# Fitting a nanobody to a bacterial DUF488 protein

The target was a bacterial DUF488 domain-containing protein, and the binder was a nanobody, a single antibody domain with three binding loops, CDR1 to CDR3.

Target sequence: MLYTASFYHPDHWVGTAYRISRAHPRGQRTNWETQPFLYPSRQLLTEYRDGDVDFAGLTERYREELRTNYNWEADFQDWLNSLKPDEDYTLLCFEPEGEPCHRRVAAAWLLETLPELKLGQMR

Starting nanobody: EVQLVESGGGLVQPGGSLRLSCAASGRTFSIDRMAWYRQAPGKGRELVAGINRGGFAGYADSVKGRFTISRDNAKNTLYLQMNSLRPEDTAVYYCAAYALTPDDDNPDDFWVDLYWGQGTLVTVSS

In silico complex, binder last:
């Protein structure tokens, strides 16, 4: 099943955890892997952080970035094919639970792209 | 390195209003996002509202239309205007700041440091 969570709430992590944000906590090793193909581009993050694009605009452009990575990056396709429907995965970023975050956009995109993958809980 | 001090909490009747303030000091140039959280007795800490440096705000469903988050970047101050208060809004309200600094060892990444204020109590009771 597929979950999303903040890396500030490790009690909500289920199965294999992937950090999908460029931001990460200082000073301690965590039990997560990285998936850079799910990072929003630095340009898109800068525009969002500076207030040049709102979250609806972030969502639209981030989904386009994911589609581009899917179409052109063999390593991303290999990773997607490695996901097992009977295993659990959690997508992590730093935004608090309830705050708008690309991790839920990434989760929705994965569920659309991998129809055998089921939703656990988006936090 | 970043210090946050909340003020403006108190006792108010249902339907009343309060305005919370959070003054940031220290290395405020690195602050990207600020937020208000709250923690009711016997419950976990929950997000109330967040705002990025550019002024885009998000709200918990339970407070939409009643609460307004804002920030004054010149004063390094975060605000929460709370209107139409209800007994279920009773909680300690915490200011949070998210500071981003480059990761020198991984130049495509950023360190995120989360800073908390001491909290300010809001009680909504008749």
């Amino acid at each position: 099943m597929l979950y999303t969570a903040s890396f500030y709430h490790p009690d909500h992590w289920v199965g294999t955890a992937y950090r999908i944000s460029r931001a990460h906590p200082r000073g301690q090793r965590t039990n997560w892997e990285t998936q850079p193909f799910l990072y929003p581009s630095r340009q898109l993050l800068t525009e969002y952080r500076d207030g040049d694009v709102d979250f609806a605009g972030l969502t639209e452009r981030y989904r386009e970035e994911l589609r581009t990575n899917y179409n052109w990056e063999a390593d991303f396709q290999d990773w997607l094919n490695s996901l097992k429907p009977d295993e659990d995965y959690t997508l992590l970023c730093f935004e608090p639970e309830g705050e708008p975050c690309h991790r839920r956009v990434a989760a929705a995109w994965l569920l659309e792209t991998l129809p055998e993958l089921k939703l656990g809980q988006m936090r | 390195e970043v210090q946050l001090v909340e003020s403006g909490g108190g006792l108010v009747q249902p339907g009343g209003s309060l305005r919370l303030s959070c003054a940031a000091s220290g290395r405020t140039f690195s602050i990207d996002r600020m937020a208000w959280y709250r923690q009711a007795p016997g419950k976990g800490r929950e997000l109330v509202a967040g705002i990025n440096r550019g002024g885009f705000a998000g709200y918990a469903d339970s407070v939409k239309g009643r609460f307004t988050i804002s920030r004054d970047n010149a004063k390094n101050t975060l605000y929460l205007q709370m209107n139409s208060l209800r007994p279920e809004d009773t909680a300690v309200y915490y200011c949070a700041a998210y500071a981003l600094t480059p990761d020198d060892d991984n130049p495509d990444d950023f360190w995120v440091d989360l800073y908390w204020g001491q909290g300010t109590l809001v009680t909504v009771s008749s």

The target's site included a basic loop from R22 to R26, a helical stretch around Y48, R49 and D50, and an acidic loop from F94 to E99. Numbering ran sequentially along each chain, without an antibody scheme.

All structures and outcomes here came from computation, not laboratory measurement. Each candidate carried replacements in the binder and was compared with the baseline, the best design up to that point.

## Beside the acidic loop

The first candidate changed N to W at position 52 in CDR2, where asparagine only grazed target Y48. The predicted effect was positive, and W52 entered the baseline. Tryptophan lay against target Y48, R49, F94 and E95. Its broad ring probably filled space between helix and loop, outweighing a lost salt bridge from binder D32 to target R49.

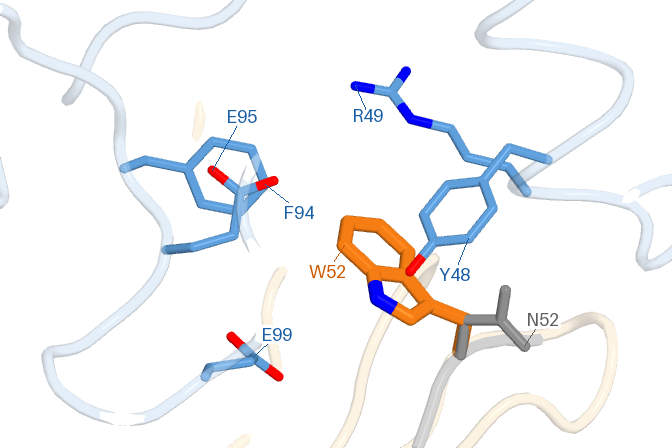
N to W at position 52, with the old side chain gray, the new one orange, and target Y48, R49, F94, E95 and E99 blue. Dashes in these pictures mark polar contacts in a single prediction; some don't hold up in repeat predictions, and the text doesn't count them.

Next came R to Y at position 33 in CDR1. Arginine had touched target P96 and formed a salt bridge with target E99. The replacement was predicted to stabilize the complex and was kept. Tyrosine touched both residues and hydrogen-bonded to target E99, as binder W52 now did too. An aromatic ring may have suited the proline surface while its hydroxyl still satisfied the glutamate.

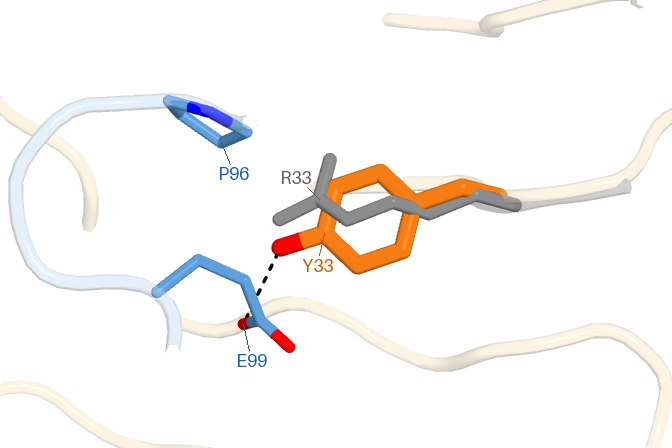
R to Y at position 33, beside target P96 and E99.

## Along the basic loop and the helix end

In CDR3, W to H at position 111 replaced a ring spanning target H24, P25 and R26. This was computed to be unfavorable. Histidine reached only target R26, suggesting that it was too small to cover the loop.

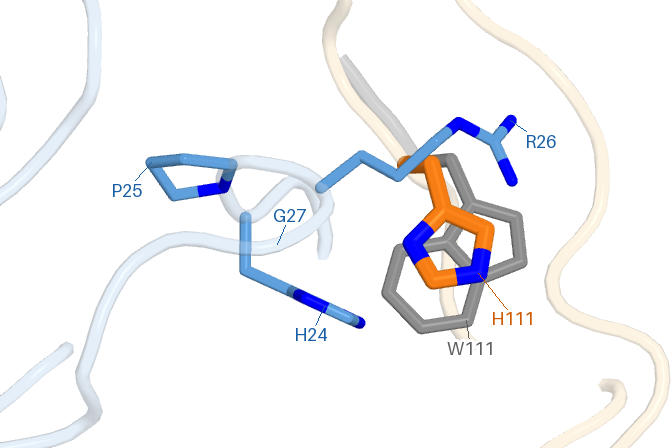
W to H at position 111, with target H24, P25 and R26.

Another candidate changed G to Y at position 54, where the CDR2 backbone hydrogen-bonded to that of target R49. Its predicted effect was negative. Tyrosine touched target D50, but the backbone bond disappeared, along with the salt bridge from binder R53 to target D50. Glycine probably allowed a close approach that a side chain disturbed.

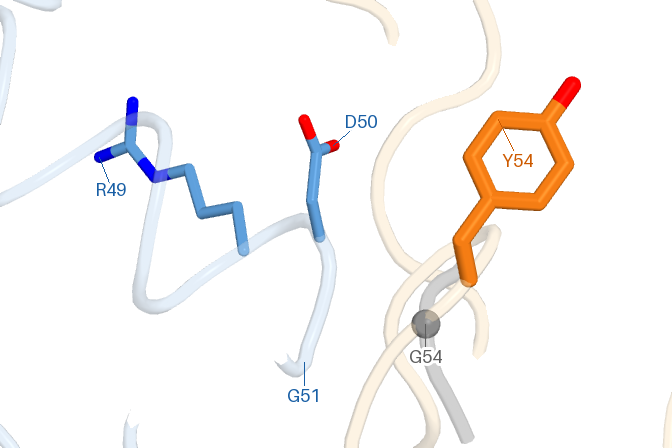
G to Y at position 54, near target R49, D50 and G51.

Y to F at position 33 was paired with W to E at position 111. The tyrosine had contacted target P96 and E99, and the tryptophan had covered target H24 through R26. Together the replacements were predicted to destabilize the complex. Phenylalanine kept its neighbors, but target E99 lost its hydrogen bonds to binder positions 33 and 52. Glutamate gained a salt bridge to target R26 while losing target P25. Either the missing hydroxyl or the missing ring could have been responsible.

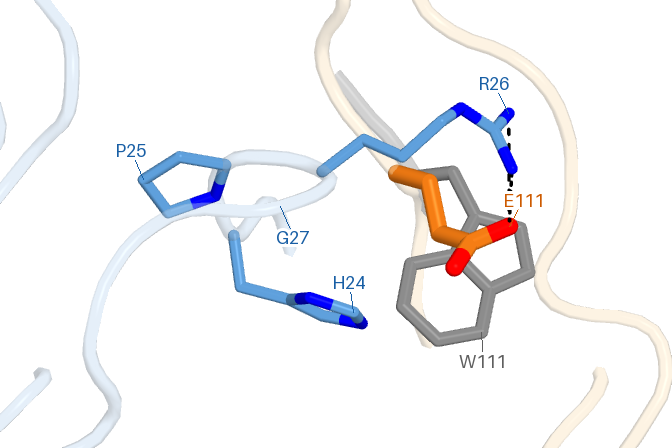
W to E at position 111, alongside target H24, P25 and R26.

The replacement D to Q at position 113 involved a CDR3 aspartate salt-bridged to target R26. The computed result was unfavorable. Neutral glutamine only skimmed target Y8 and R26, so the charge pairing likely mattered; a restored bridge between binder D32 and target R49 did not compensate.

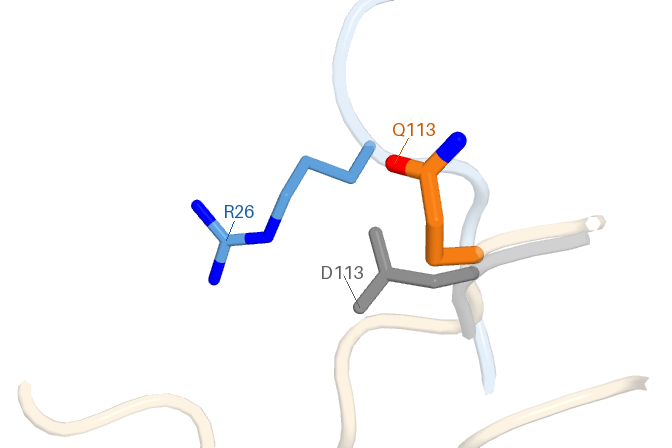
D to Q at position 113, next to target R26.

One candidate combined R to L at position 53 with P to L at position 107. Arginine had rested against target R49 and formed a salt bridge with target D50, while proline lightly met target R42. The predicted effect was negative. Binder L53 lost the bridge and scarcely reached target R49, and binder L107 found no stable partner. The lost charge was a plausible cause, although removing proline could also have loosened CDR3.

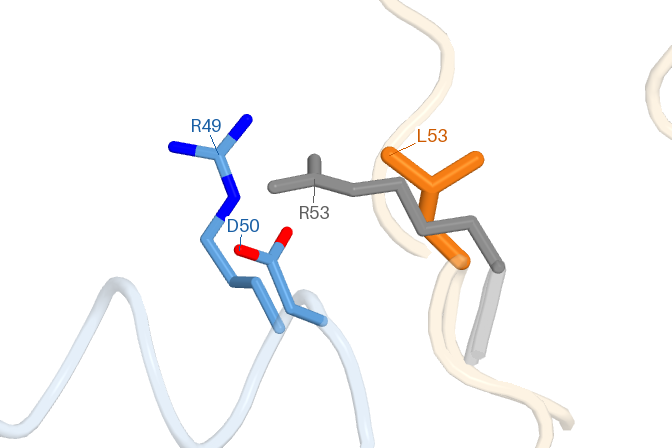
R to L at position 53, with target R49 and D50.

With T to H at position 101, the residue exchanged was a CDR3 threonine hydrogen-bonded to target R26. This replacement was predicted to destabilize the complex. Histidine hardly engaged that arginine, and binder Y98, L100 and V112 lost nonpolar contacts. The bulkier ring may have shifted the surrounding loop.

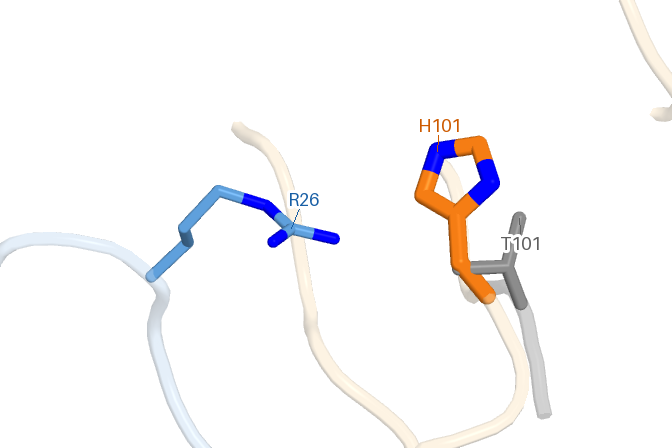
T to H at position 101, beside target R26.

## The CDR2 surface and the CDR3 backbone

A reversal, W to N at position 52, removed the ring that touched target Y48, R49, F94 and E95 and hydrogen-bonded to target E99. It was computed to be unfavorable. Asparagine again made only marginal contact with target Y48, supporting the idea that this space needed a large side chain.

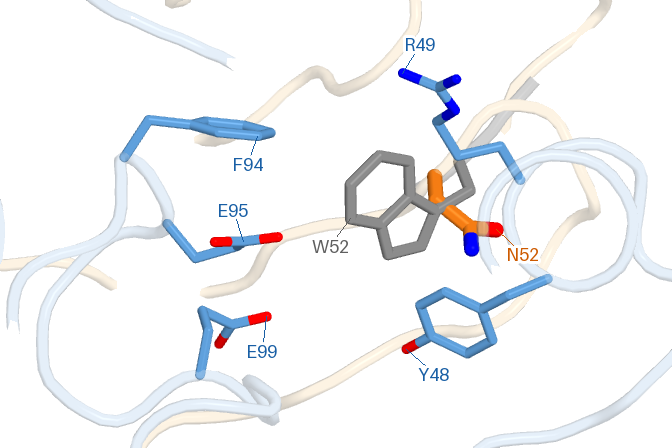
W to N at position 52, among target Y48, R49, F94, E95 and E99.

The following candidate changed F to L at position 110. Phenylalanine had touched target A23 while its backbone paired with those of target R22 and H24. The predicted effect was neutral, and the baseline retained phenylalanine. Leucine preserved these interactions, presumably because the hydrogen bonds belonged to the main chain and either side chain could reach the alanine.

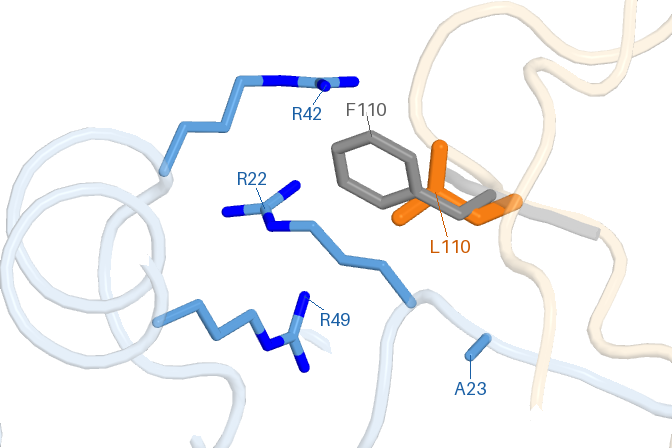
F to L at position 110, with target R22, A23, R42 and R49.

G to K at position 54 came with L to I at position 114. Glycine had supplied the backbone bond to target R49, and leucine had leaned on target Y8. The pair was predicted to destabilize the complex strongly. Isoleucine still met target Y8. Lysine formed a salt bridge with target D50 but gave up the backbone bond, and binder W52 lost its hold on target Y48, E95 and E99. Disruption of CDR2 seemed the likelier cause, though the replacements were not separated.

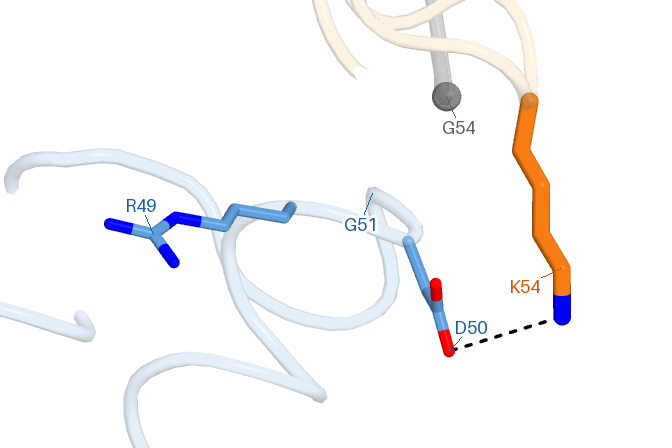
G to K at position 54, near target R49, D50 and G51.

## Around target R42 and D50

R to D at position 53 was combined with D to K at position 103. The arginine had paired with target D50, and the aspartate had hydrogen-bonded to target H24. The predicted effect was strongly negative. Binder D53 placed a negative charge near target D50, while binder K103 lost the hydrogen bond. Repulsion probably contributed, but its share was uncertain.

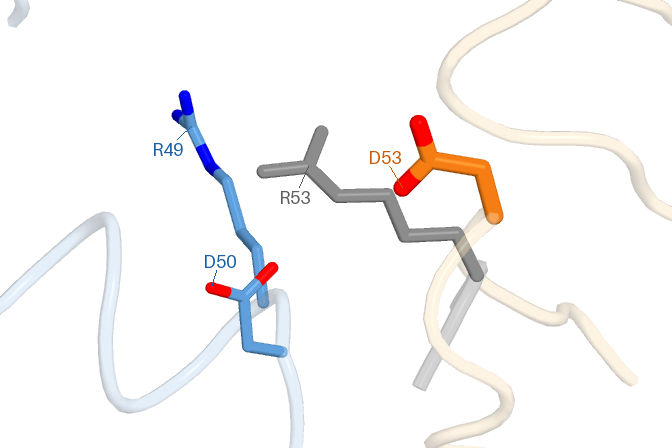
R to D at position 53, beside target R49 and D50.

The same R to D at position 53 was then joined by D to W at position 108. Besides the arginine's bridge to target D50, this involved an aspartate with a salt bridge to target R42 and a backbone hydrogen bond to target R22. The combination was computed to be highly unfavorable. Tryptophan lay against target R42 without either polar interaction, and binder D53 again faced a like charge. That shared feature suggested repulsion in both candidates, without proving it.

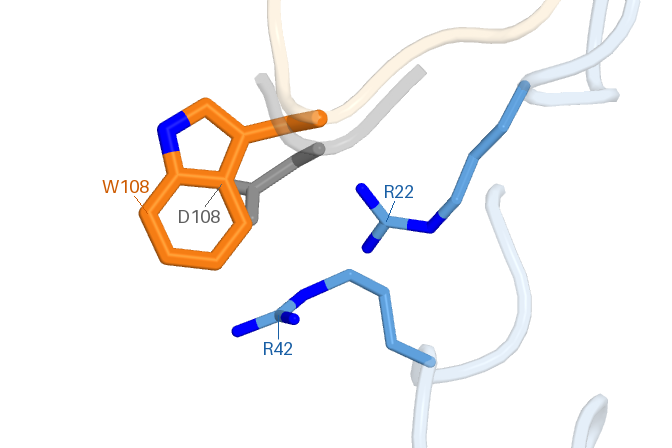
D to W at position 108, with target R22 and R42.

A single replacement, R to N at position 53, exchanged only the arginine that contacted target R49 and D50. Its predicted effect was negative. Asparagine merely brushed those residues, and no other contacts changed. This isolated arginine's contribution, which probably came from its reach and positive charge.

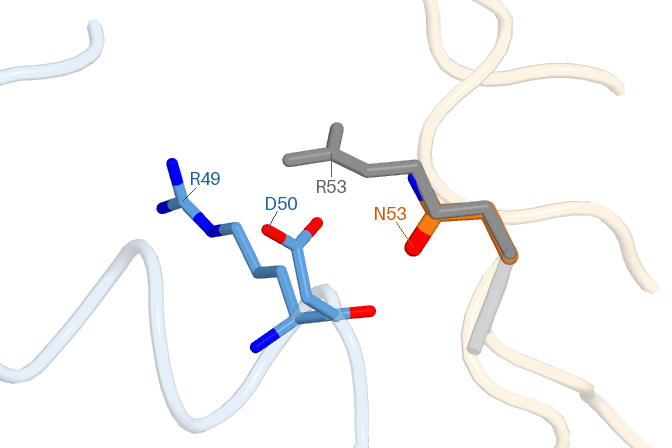
R to N at position 53, near target R49 and D50.

## Across the helical face

F to I at position 56 accompanied F to W at position 110. The CDR2 phenylalanine had touched target Y48, G51, V53 and D54; the CDR3 one had touched target A23, with backbone bonds to target R22 and H24. This candidate was predicted to stabilize the complex greatly and became the baseline. Isoleucine retained only target Y48 and G51. Tryptophan kept the earlier interactions, added a backbone hydrogen bond to target H24, and spread onto target R22, R42 and L45. Binder D109 also gained a salt bridge with target R22. The larger ring plausibly buried more surface, but neither replacement was tried alone, so the credit belonged to the pair.

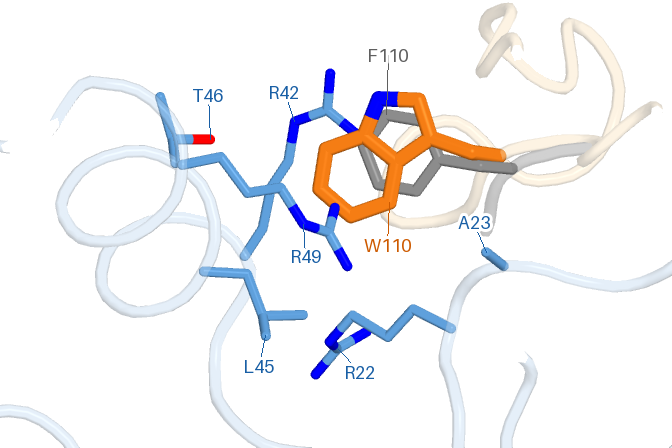
F to W at position 110, among target R22, A23, R42 and L45.

On this baseline, W to N at position 52 again removed the ring lying between the target's helix and acidic loop. The computed effect was strongly unfavorable. Asparagine kept only a faint contact with target Y48, and binder W110 lost its added bond to target H24. The replacements at positions 56 and 110 apparently could not substitute for binder W52.

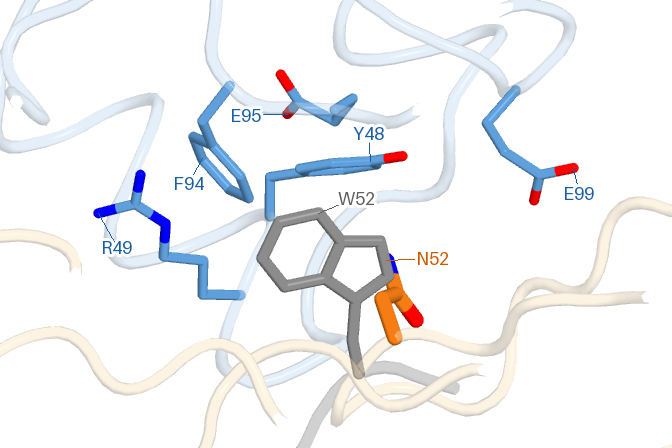
W to N at position 52, with target Y48, R49, F94, E95 and E99.

## The whole interface

The best design carried R to Y at position 33, N to W at position 52, F to I at position 56 and F to W at position 110. It was computed to be far more favorable than the starting nanobody, and its interface was predicted with confidence.

Final nanobody: EVQLVESGGGLVQPGGSLRLSCAASGRTFSIDYMAWYRQAPGKGRELVAGIWRGGIAGYADSVKGRFTISRDNAKNTLYLQMNSLRPEDTAVYYCAAYALTPDDDNPDDWWVDLYWGQGTLVTVSS

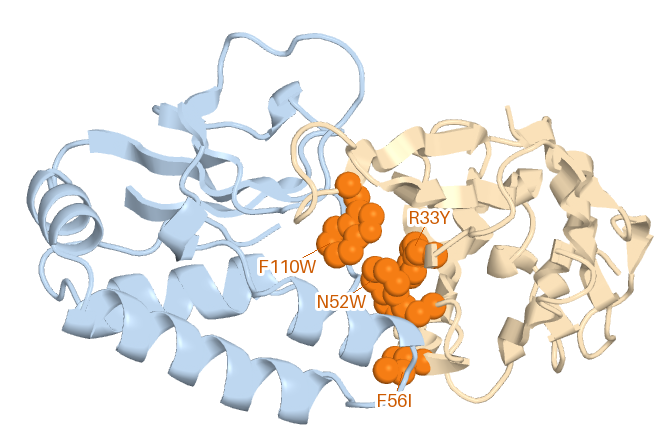
The final complex, with the target pale blue, the binder pale orange, and side chains that differ from the start as orange spheres.

The predictions favored a binder with tryptophan at position 52 between the target's helix and acidic loop, and tyrosine at 33 beside target P96 and E99. At the helix end, they favored arginine at binder position 53 opposite target D50, and glycine at 54 for backbone pairing. Along the basic loop, they preferred binder W110, in combination with I56 in CDR2, and a broad ring at 111, with a small hydrogen-bonding residue at 101 and an acid at 113 to meet target R26.

The changes to avoid, by these predictions, were shrinking the binder's rings at 52 or 111, adding bulk at 54 or 101, and removing the charges at 53 or 113. Candidates with an acid facing target D50 fared especially poorly, and a new salt bridge did not rescue those that also lost backbone pairing or aromatic coverage.